# Reading an antibody interface on a VRR-NUC domain

An arginine projects from the last helix of a VRR-NUC domain-containing protein, offering a binder both a positive charge and a long, partly greasy stalk. This protein is our target, and the binder is an antibody Fv. Nothing here is measured: every structure and outcome comes from computational prediction.

Target sequence: MKEKTFENKIKGFLKDNNCYFIKYWGGGYFTESGVPDLLVCCNGYFLGLEIKADNGIVSDLQKYNIEQIKKAGGMAMVVYPKDFDRLKELIRRLNNE

Starting binder: VH: EVQLQESGPSLVKPSQTLSLTCSVTGDTIDLFYRSWIRKFPGNKLEYMGYIQDDEHPYYHPSLKSRISITRDTSKNQYYLQLNSVTTEDTATYYCASFVGTVWGAGTTVTVSS VL: DIVLTQSPATLSVTPGDSVSLSCRASQSYFPRLHWYQQKSHESPRLLIKYTSKRKSGIPSRFSGSGSGTDFTLSINSVETEDFGMYFCQQGSGILTTFGGGTKLEIK

A model of the two together, with the target as the first chain:
């Protein structure tokens, strides 16, 4: 599955489950590098989602940003298409917390 | 429904390592923050640390030199090790899910000669 | 670190009374304060999250309020099952701290 198609499925699920999110567009001159693709708030919890196609590679900078989010008390995960059911379960659980 | 249950020894000698297991049912340990919290005599609670889905633990600074939190996804369990215990580590130990939303029943550990 | 001070240490009441339990923070903070109940020989139970948001399944007689440094858990018309310990909690991750607790007991 292509990354954009998968990203759109994730956005649809987030909208249907009362999550707020923004798409972070990296690569501009004044933007931070390696920030997760979606920055999400579900029931007051911060969640960074690094979205990958089936064969996508996570860069060292992306790993660093994920670690910094977790160190600050937030949540973050890398999401491949095989992880979509796992992400759905996480979102549902956060909304019940 | 998620349930958590602590297990391990009730008596540990000073200078030894305290080892506890949290068994999880109704949920998988690789999805959520899994934490350890202890309650001292006199009802003082201390958040000891937690582990997330990437197996990277985060520890309270006062415990960082002697605490270890790990997990085993195949057994749906996570673990606490606390090295070099003293009588001041006598407490009831709880495992808890996420921000303490669901707690185990607790296990009392006495550190005594 | 933020120190949470709960008062009173013990509160003796008759079923049907309405009560307020205090939790004070050592410094001003955004309201991210949680309340727990712990009965004898049971695990702690989350009652209120984010100062005033009742957890699903918690009776409406429990409510929370507060801002700045002063936070309150209110129980309207205490029932016999409500006796036990009450703790407040603030923070997230490894910086989480708890209050010393208030014991709610029968008069």
């Amino acid at each position: 599955m292509k990354e954009k198609t998968f990203e759109n499925k994730i956005k649809g699920f987030l909208k249907d489950n009362n999550c707020y999110f923004i798409k972070y567009w990296g690569g501009g001159y004044f933007t931070e590098s390696g920030v997760p693709d979606l920055l999400v708030c579900c029931n007051g919890y911060f969640l960074g989602l690094e979205i990958k196609a089936d064969n996508g590679i996570v860069s060292d900078l992306q790993k660093y940003n994920i670690e910094q989010i977790k160190k600050a008390g937030g949540m973050a995960m890398v999401v491949y298409p095989k992880d979509f059911d796992r992400l759905k379960e996480l979102i549902r659980r956060l909304n019940n917390e | 429904e998620v349930q958590l249950q602590e297990s391990g020894p009730s008596l540990v000698k000073p200078s030894q390592t305290l080892s506890l297991t949290c068994s999880v049912t109704g949920d998988t340990i690789d999805l959520f923050y899994r934490s350890w919290i202890r309650k001292f005599p006199g009802n003082k609670l201390e958040y000891m640390g937690y582990i997330q889905d990437d197996e990277h633990p985060y520890y309270h600074p006062s415990l960082k030199s002697r605490i270890s939190i790990t997990r085993d996804t195949s057994k749906n369990q996570y673990y606490l090790q606390l090295n070099s215990v003293t009588t001041e580590d006598t407490a009831t130990y709880y495992c808890a899910s996420f921000v303490g939303t669901v707690w185990g029943a607790g296990t009392t550990v006495t550190v005594s000669s | 670190d933020i120190v949470l001070t709960q008062s009173p240490a013990t509160l003796s009441v008759t079923p049907g009374d309405s009560v307020s339990l205090s939790c004070r923070a050592s410094q001003s903070y955004f309201p991210r304060l949680h309340w727990y109940q712990q009965k004898s020989h049971e695990s702690p139970r989350l009652l209120i999250k984010y100062t005033s948001k009742r957890k699903s399944g918690i009776p409406s007689r429990f409510s929370g309020s507060g801002s700045g440094t002063d936070f309150t858990l209110s129980i309207n018309s205490v029932e016999t099952e409500d006796f036990g310990m009450y703790f407040c909690q603030q923070g997230s991750g490894i910086l989480t701290t708890f209050g010393g607790g208030t014991k709610l007991e029968i008069k």

Binder residues are marked HC (heavy chain) or LC (light chain); unmarked residues belong to the target. Numbering runs sequentially along each chain.

That arginine is R93, and it shares its helix with R86, E89, L90 and L94, just before the terminal E97. Another helix carries K70, K71 and A72, then gives way to a loop at G73 and G74. Y45 and M75 lie on strands. Each variant is compared with the parent sequence, meaning the best design so far.

## The lysine pair and the last helix

Problem: Is the HC Y58N variant, altered in CDR-H2, predicted to be a stronger or weaker binder than the parent sequence?

Solution: Weaker. HC Y58 lies against K70 and K71, whereas the variant cannot be placed with confidence. Asparagine is probably too small to replace a ring resting on lysine stalks.

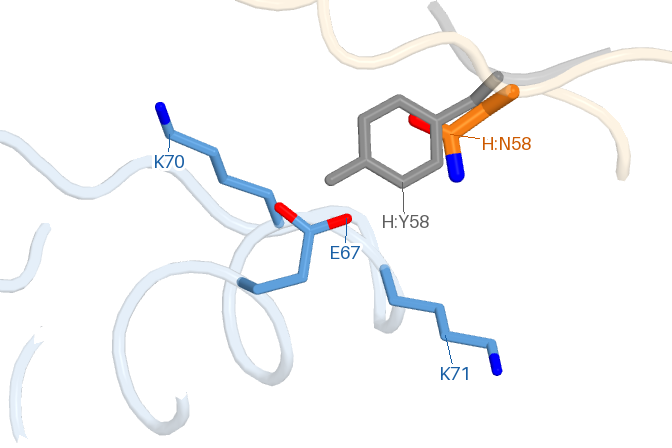
HC Y58N, laid onto the earlier pose near E67, K70 and K71, with the old side chain gray, the new one orange and target residues blue. Here and below, any dashes link polar atoms that lie close in one sampled model; some don't hold up in repeat predictions, and the text doesn't count them.

Problem: How does HC F32L + V99G, in CDR-H1 and CDR-H3, alter predicted recognition of the target?

Solution: Recognition improves. HC F32 touches L90 and R93; leucine instead reaches R93, L94 and E97, perhaps fitting the helix end better. Glycine gives up the valine's contact with Y45. HC Y50 and HC Q52 gain backbone hydrogen bonds to G73 and K70 respectively, while LC K53 loses its bond to N43. Neither swap can claim sole credit, and both enter the parent sequence.

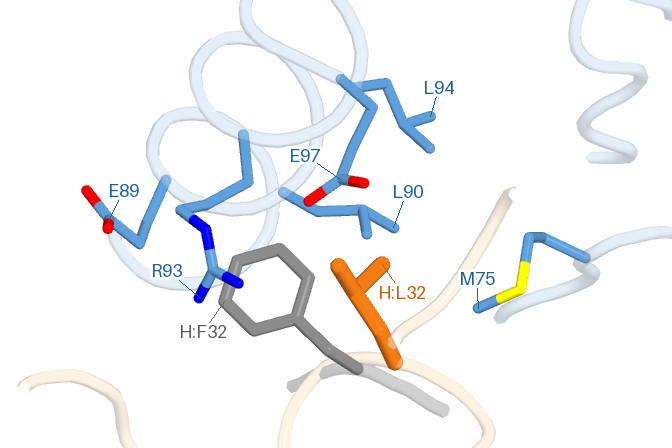
HC F32L among M75, L90, R93, L94 and E97.

Problem: Hypothetically, would HC Y58N + LC Y50E make binding worse or better?

Solution: Far worse, by prediction, with no reliable pose. Besides the ring on the lysines, this removes LC Y50 of CDR-L2, which rests on G44 and hydrogen-bonds to its backbone. Losing two separate footholds may explain the size of the drop.

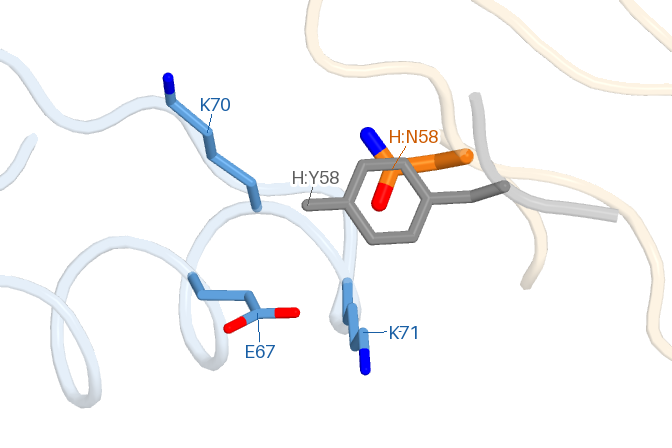
HC Y58N near E67, K70 and K71.

## The glycine loop and its flanks

Problem: Would HC Y33V + LC K53H, in CDR-H1 and CDR-L2, be a step backward?

Solution: No, the prediction is more like standing still. In this parent sequence, HC Y33 only grazes G73 and M75, and valine still brushes M75. Histidine drops the lysine's faint touch on N43, and HC L32 loses E97. Apparently little is at stake in these contacts. The parent sequence stays.

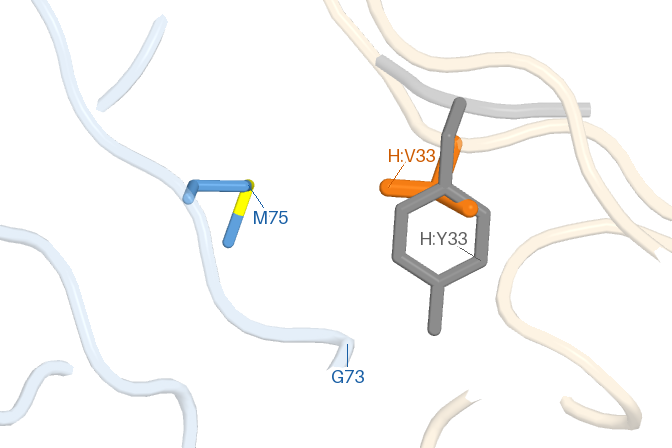
HC Y33V beside G73 and M75.

Problem: Would the HC Y50T + Y58F variant, both swaps in CDR-H2, outcompete the parent sequence?

Solution: No, it is predicted to lose badly, and its placement is uncertain. HC Y50 hydrogen-bonds to the backbone of K70, K71 and G73, which short threonine probably cannot reach. Phenylalanine keeps the ring at HC 58 but lacks the hydroxyl; its share of the loss is unknown.

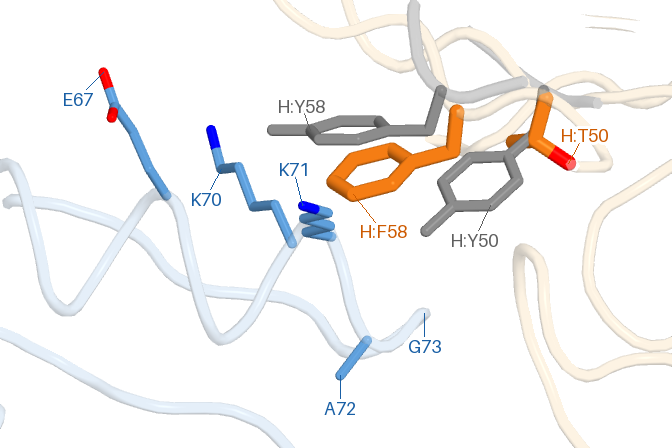
HC Y58F and HC Y50T, laid onto the earlier pose beside K70, K71, A72 and G73.

Problem: In which direction does HC L31D + Y58D shift predicted affinity?

Solution: Steeply downward, leaving no dependable pose. HC L31, in CDR-H1, lies against R86 and E89, and HC Y58 against the lysines. Aspartates might seem natural partners for basic residues, but they remove packing surface, and one could be repelled by E89.

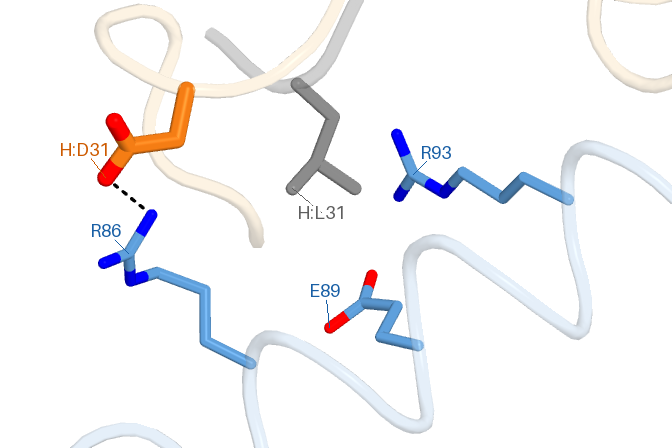
HC L31D near R86, E89 and R93.

Problem: Is the HC Y58S + S97L variant expected to bind more strongly or more weakly?

Solution: Far more weakly, again without a trustworthy pose. Serine cannot cover K70 and K71 as tyrosine does. HC S97, in CDR-H3, has no stable target contact, though leucine there might crowd its own loop.

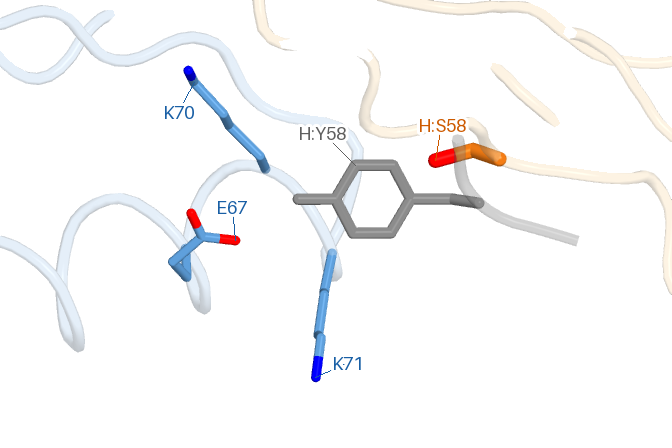
HC Y58S near E67, K70 and K71.

Problem: What does HC Y33P do to modelled recognition?

Solution: Recognition improves. Proline settles against M75, which tyrosine only skims. HC L31 gains L90 and R93, although HC F98 loses E97. Since valine brought no gain in its paired trial, proline's rigid backbone may matter more than its small size. This swap joins the parent sequence.

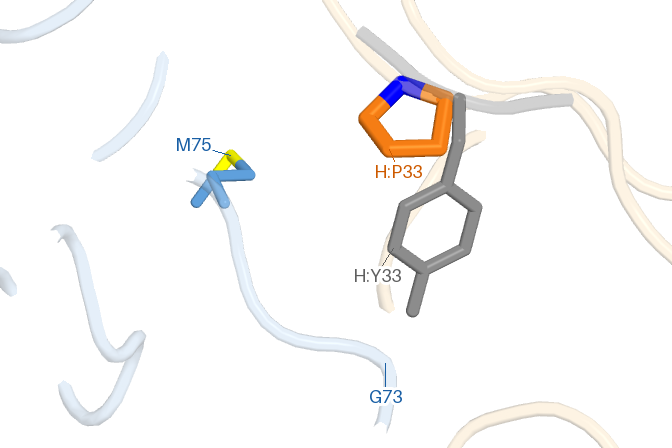
HC Y33P beside G73 and M75.

## The arginine helix and neighbouring surfaces

Problem: Would HC L31I + F98Y, in CDR-H1 and CDR-H3, make predicted binding worse or better?

Solution: Better. Isoleucine keeps R86, L90 and R93 while releasing E89. Tyrosine retains the ring's contacts with Y45 and M75, adds L94 and hydrogen-bonds to the G73 backbone, plausibly through its new hydroxyl. HC T28 gains hydrogen bonds to R93, and HC D53 now touches M75. Both swaps are carried forward.

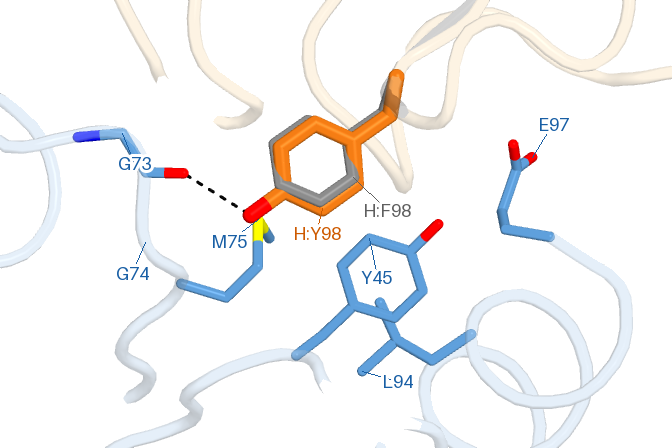
HC F98Y among Y45, G73, M75 and L94.

Problem: Would HC I31S + LC Y50Q set this binder back?

Solution: Yes, predicted binding worsens. Serine trades packing across R86, L90 and R93 for a hydrogen bond to R93. Glutamine merely brushes N43 and G44, without the tyrosine's backbone bond. HC T28 also loses its bonds to R93, and HC D30 its backbone bond to R86, suggesting that isoleucine helps seat the whole loop.

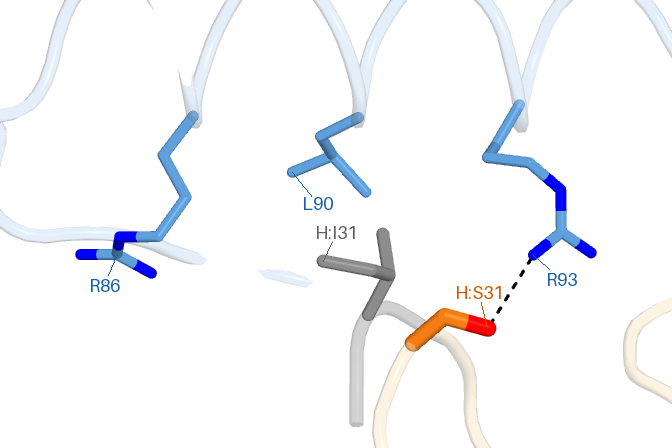
HC I31S facing R86, L90 and R93.

Problem: Would the HC I31K + LC Y50R variant beat the parent sequence to the target?

Solution: No, it would plausibly lose. Lysine keeps only the R93 contact and brings positive charge near two arginines. The new LC arginine stays on G44 and hydrogen-bonds to N43, but the backbones of HC T28, HC D30 and HC G99 lose their bonds to R93, R86 and E97 respectively.

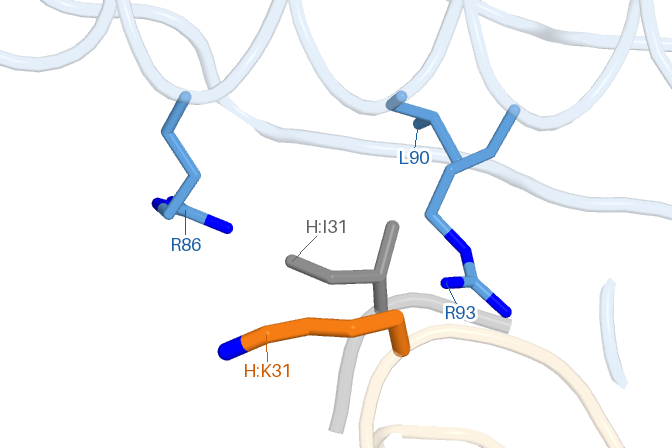
HC I31K facing R86, L90 and R93.

Problem: Which way does HC T28E + S97R, in CDR-H1 and CDR-H3, move computed affinity?

Solution: Sharply downward. Glutamate hardly reaches R93, which threonine holds through both backbone and side chain. Arginine turns the serine's slight touch on E97 into a salt bridge, but sits close to the like charge of R93. HC D53 also loses M75, and HC G99 its bond to E97. The new charge pair seems poor compensation.

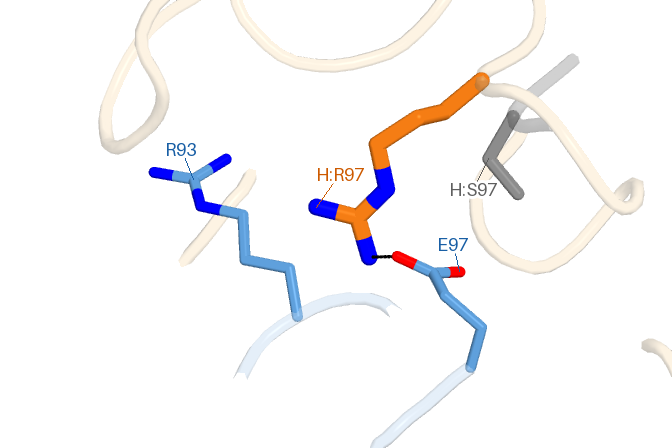
HC S97R near R93 and E97.

Problem: Is HC I31Q + D54S predicted to give a stronger or weaker binder?

Solution: Much weaker. Glutamine keeps L90 and bonds to the R86 backbone, but no longer packs against either arginine. In CDR-H2, serine forfeits the salt bridge to K70 and scarcely touches it. The HC D30 backbone bond to R86, the HC L32 contact with E97 and the HC Y50 bond to G73 also disappear. Loosening the hold on both helices probably compounds the damage.

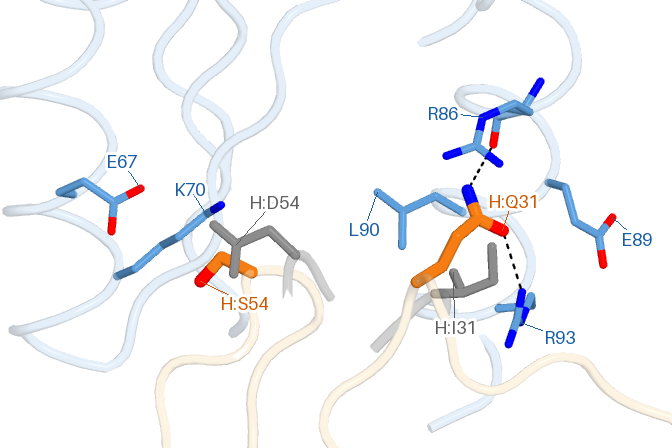
HC I31Q and HC D54S with K70, R86, L90 and R93.

Problem: How does HC D27N + LC T96L, in CDR-H1 and CDR-L3, change predicted recognition?

Solution: Recognition improves. Asparagine rests against R93 where aspartate forms a salt bridge, and neither residue at LC 96 steadily contacts the target. HC L32 gains L90, and HC D53 gains a salt bridge to R86. The swapped residues' own contacts do not explain the gain, so the effect may be indirect. Both enter the parent sequence.

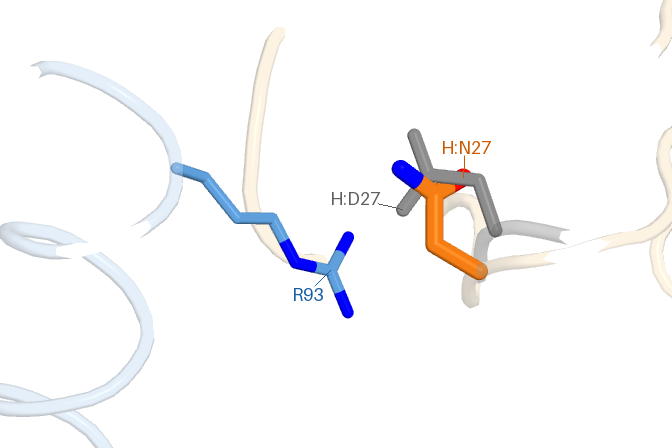
HC D27N beside R93.

## The end of the lysine helix

Problem: Hypothetically, would LC I94R, in CDR-L3, make the binder worse or better?

Solution: Worse, in the prediction. Isoleucine has no lasting target contact, while arginine lies against K71 and A72 and makes a backbone-to-backbone bond with A72. Yet LC Y50 loses its bond to G44 and LC S92 its bond to A72. The new contacts may come at the cost of shifting the light chain.

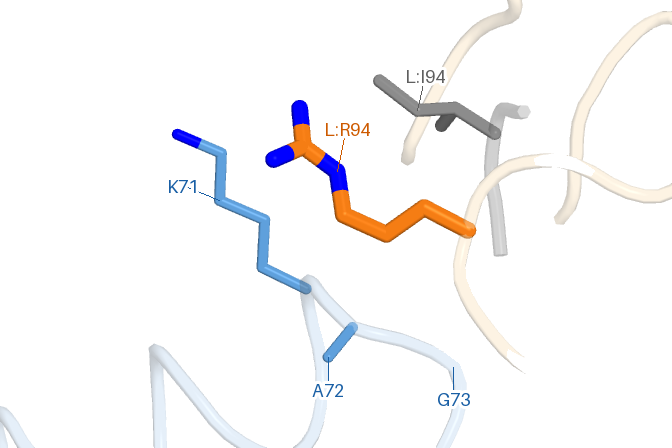
LC I94R beside K71, A72 and G73.

Problem: Would HC Y98F + LC I94R be a step backward?

Solution: Yes, a large one is predicted. Phenylalanine keeps only Y45, losing M75, L94 and the hold on G73. Arginine again touches K71 and A72. HC L32 loses M75, and HC Y50 its bonds to K71 and G73. Since LC I94R alone costs less, the HC Y98 hydroxyl probably matters.

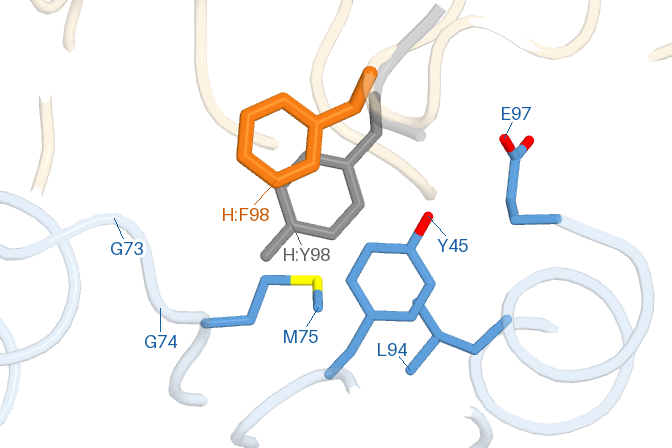
HC Y98F among Y45, G73, M75 and L94.

## What the target asks of a binder

The best design carries HC D27N + L31I + F32L + Y33P + F98Y + V99G + LC T96L. It is predicted to bind far better than the starting binder, with a confidently modelled interface.

Final binder: VH: EVQLQESGPSLVKPSQTLSLTCSVTGNTIDILPRSWIRKFPGNKLEYMGYIQDDEHPYYHPSLKSRISITRDTSKNQYYLQLNSVTTEDTATYYCASYGGTVWGAGTTVTVSS VL: DIVLTQSPATLSVTPGDSVSLSCRASQSYFPRLHWYQQKSHESPRLLIKYTSKRKSGIPSRFSGSGSGTDFTLSINSVETEDFGMYFCQQGSGILLTFGGGTKLEIK

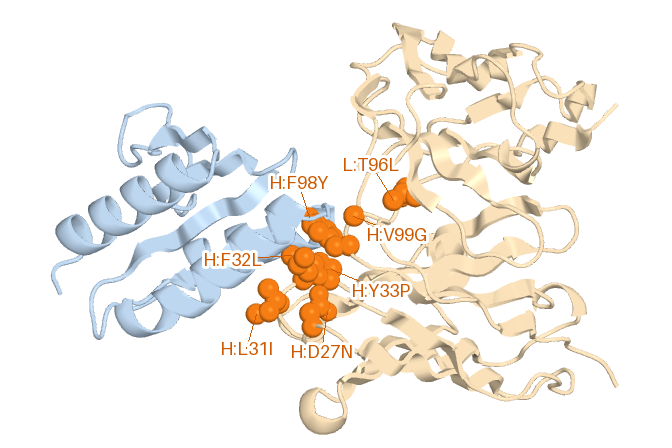
The final complex, with the target pale blue, the binder pale orange and side chains that differ from the start shown as orange spheres.

Along the arginine helix, the predictions favor aliphatic side chains at HC 31 and HC 32, covering L90, L94 and the arginine stalks, with HC T28 hydrogen-bonding to R93. Proline at HC 33 suits M75.

Around the lysines and glycine loop, they favor tyrosines: HC Y58 against K70 and K71, and HC Y50 and HC Y98 bonding to exposed backbone. LC Y50 does similar work at G44. Acidic residues fit at HC 53, pairing with K70 and R86, and at HC 54, pairing with K70.

The predictions discourage replacing HC Y58, stripping the hydroxyl from HC Y98 and placing arginine at LC 94. Polar or charged residues at HC 31 and bulky ones at HC 97 also fare poorly, though only paired swaps test them. Above all, avoid buying a new salt bridge or hydrogen bond at the expense of existing packing and backbone bonds.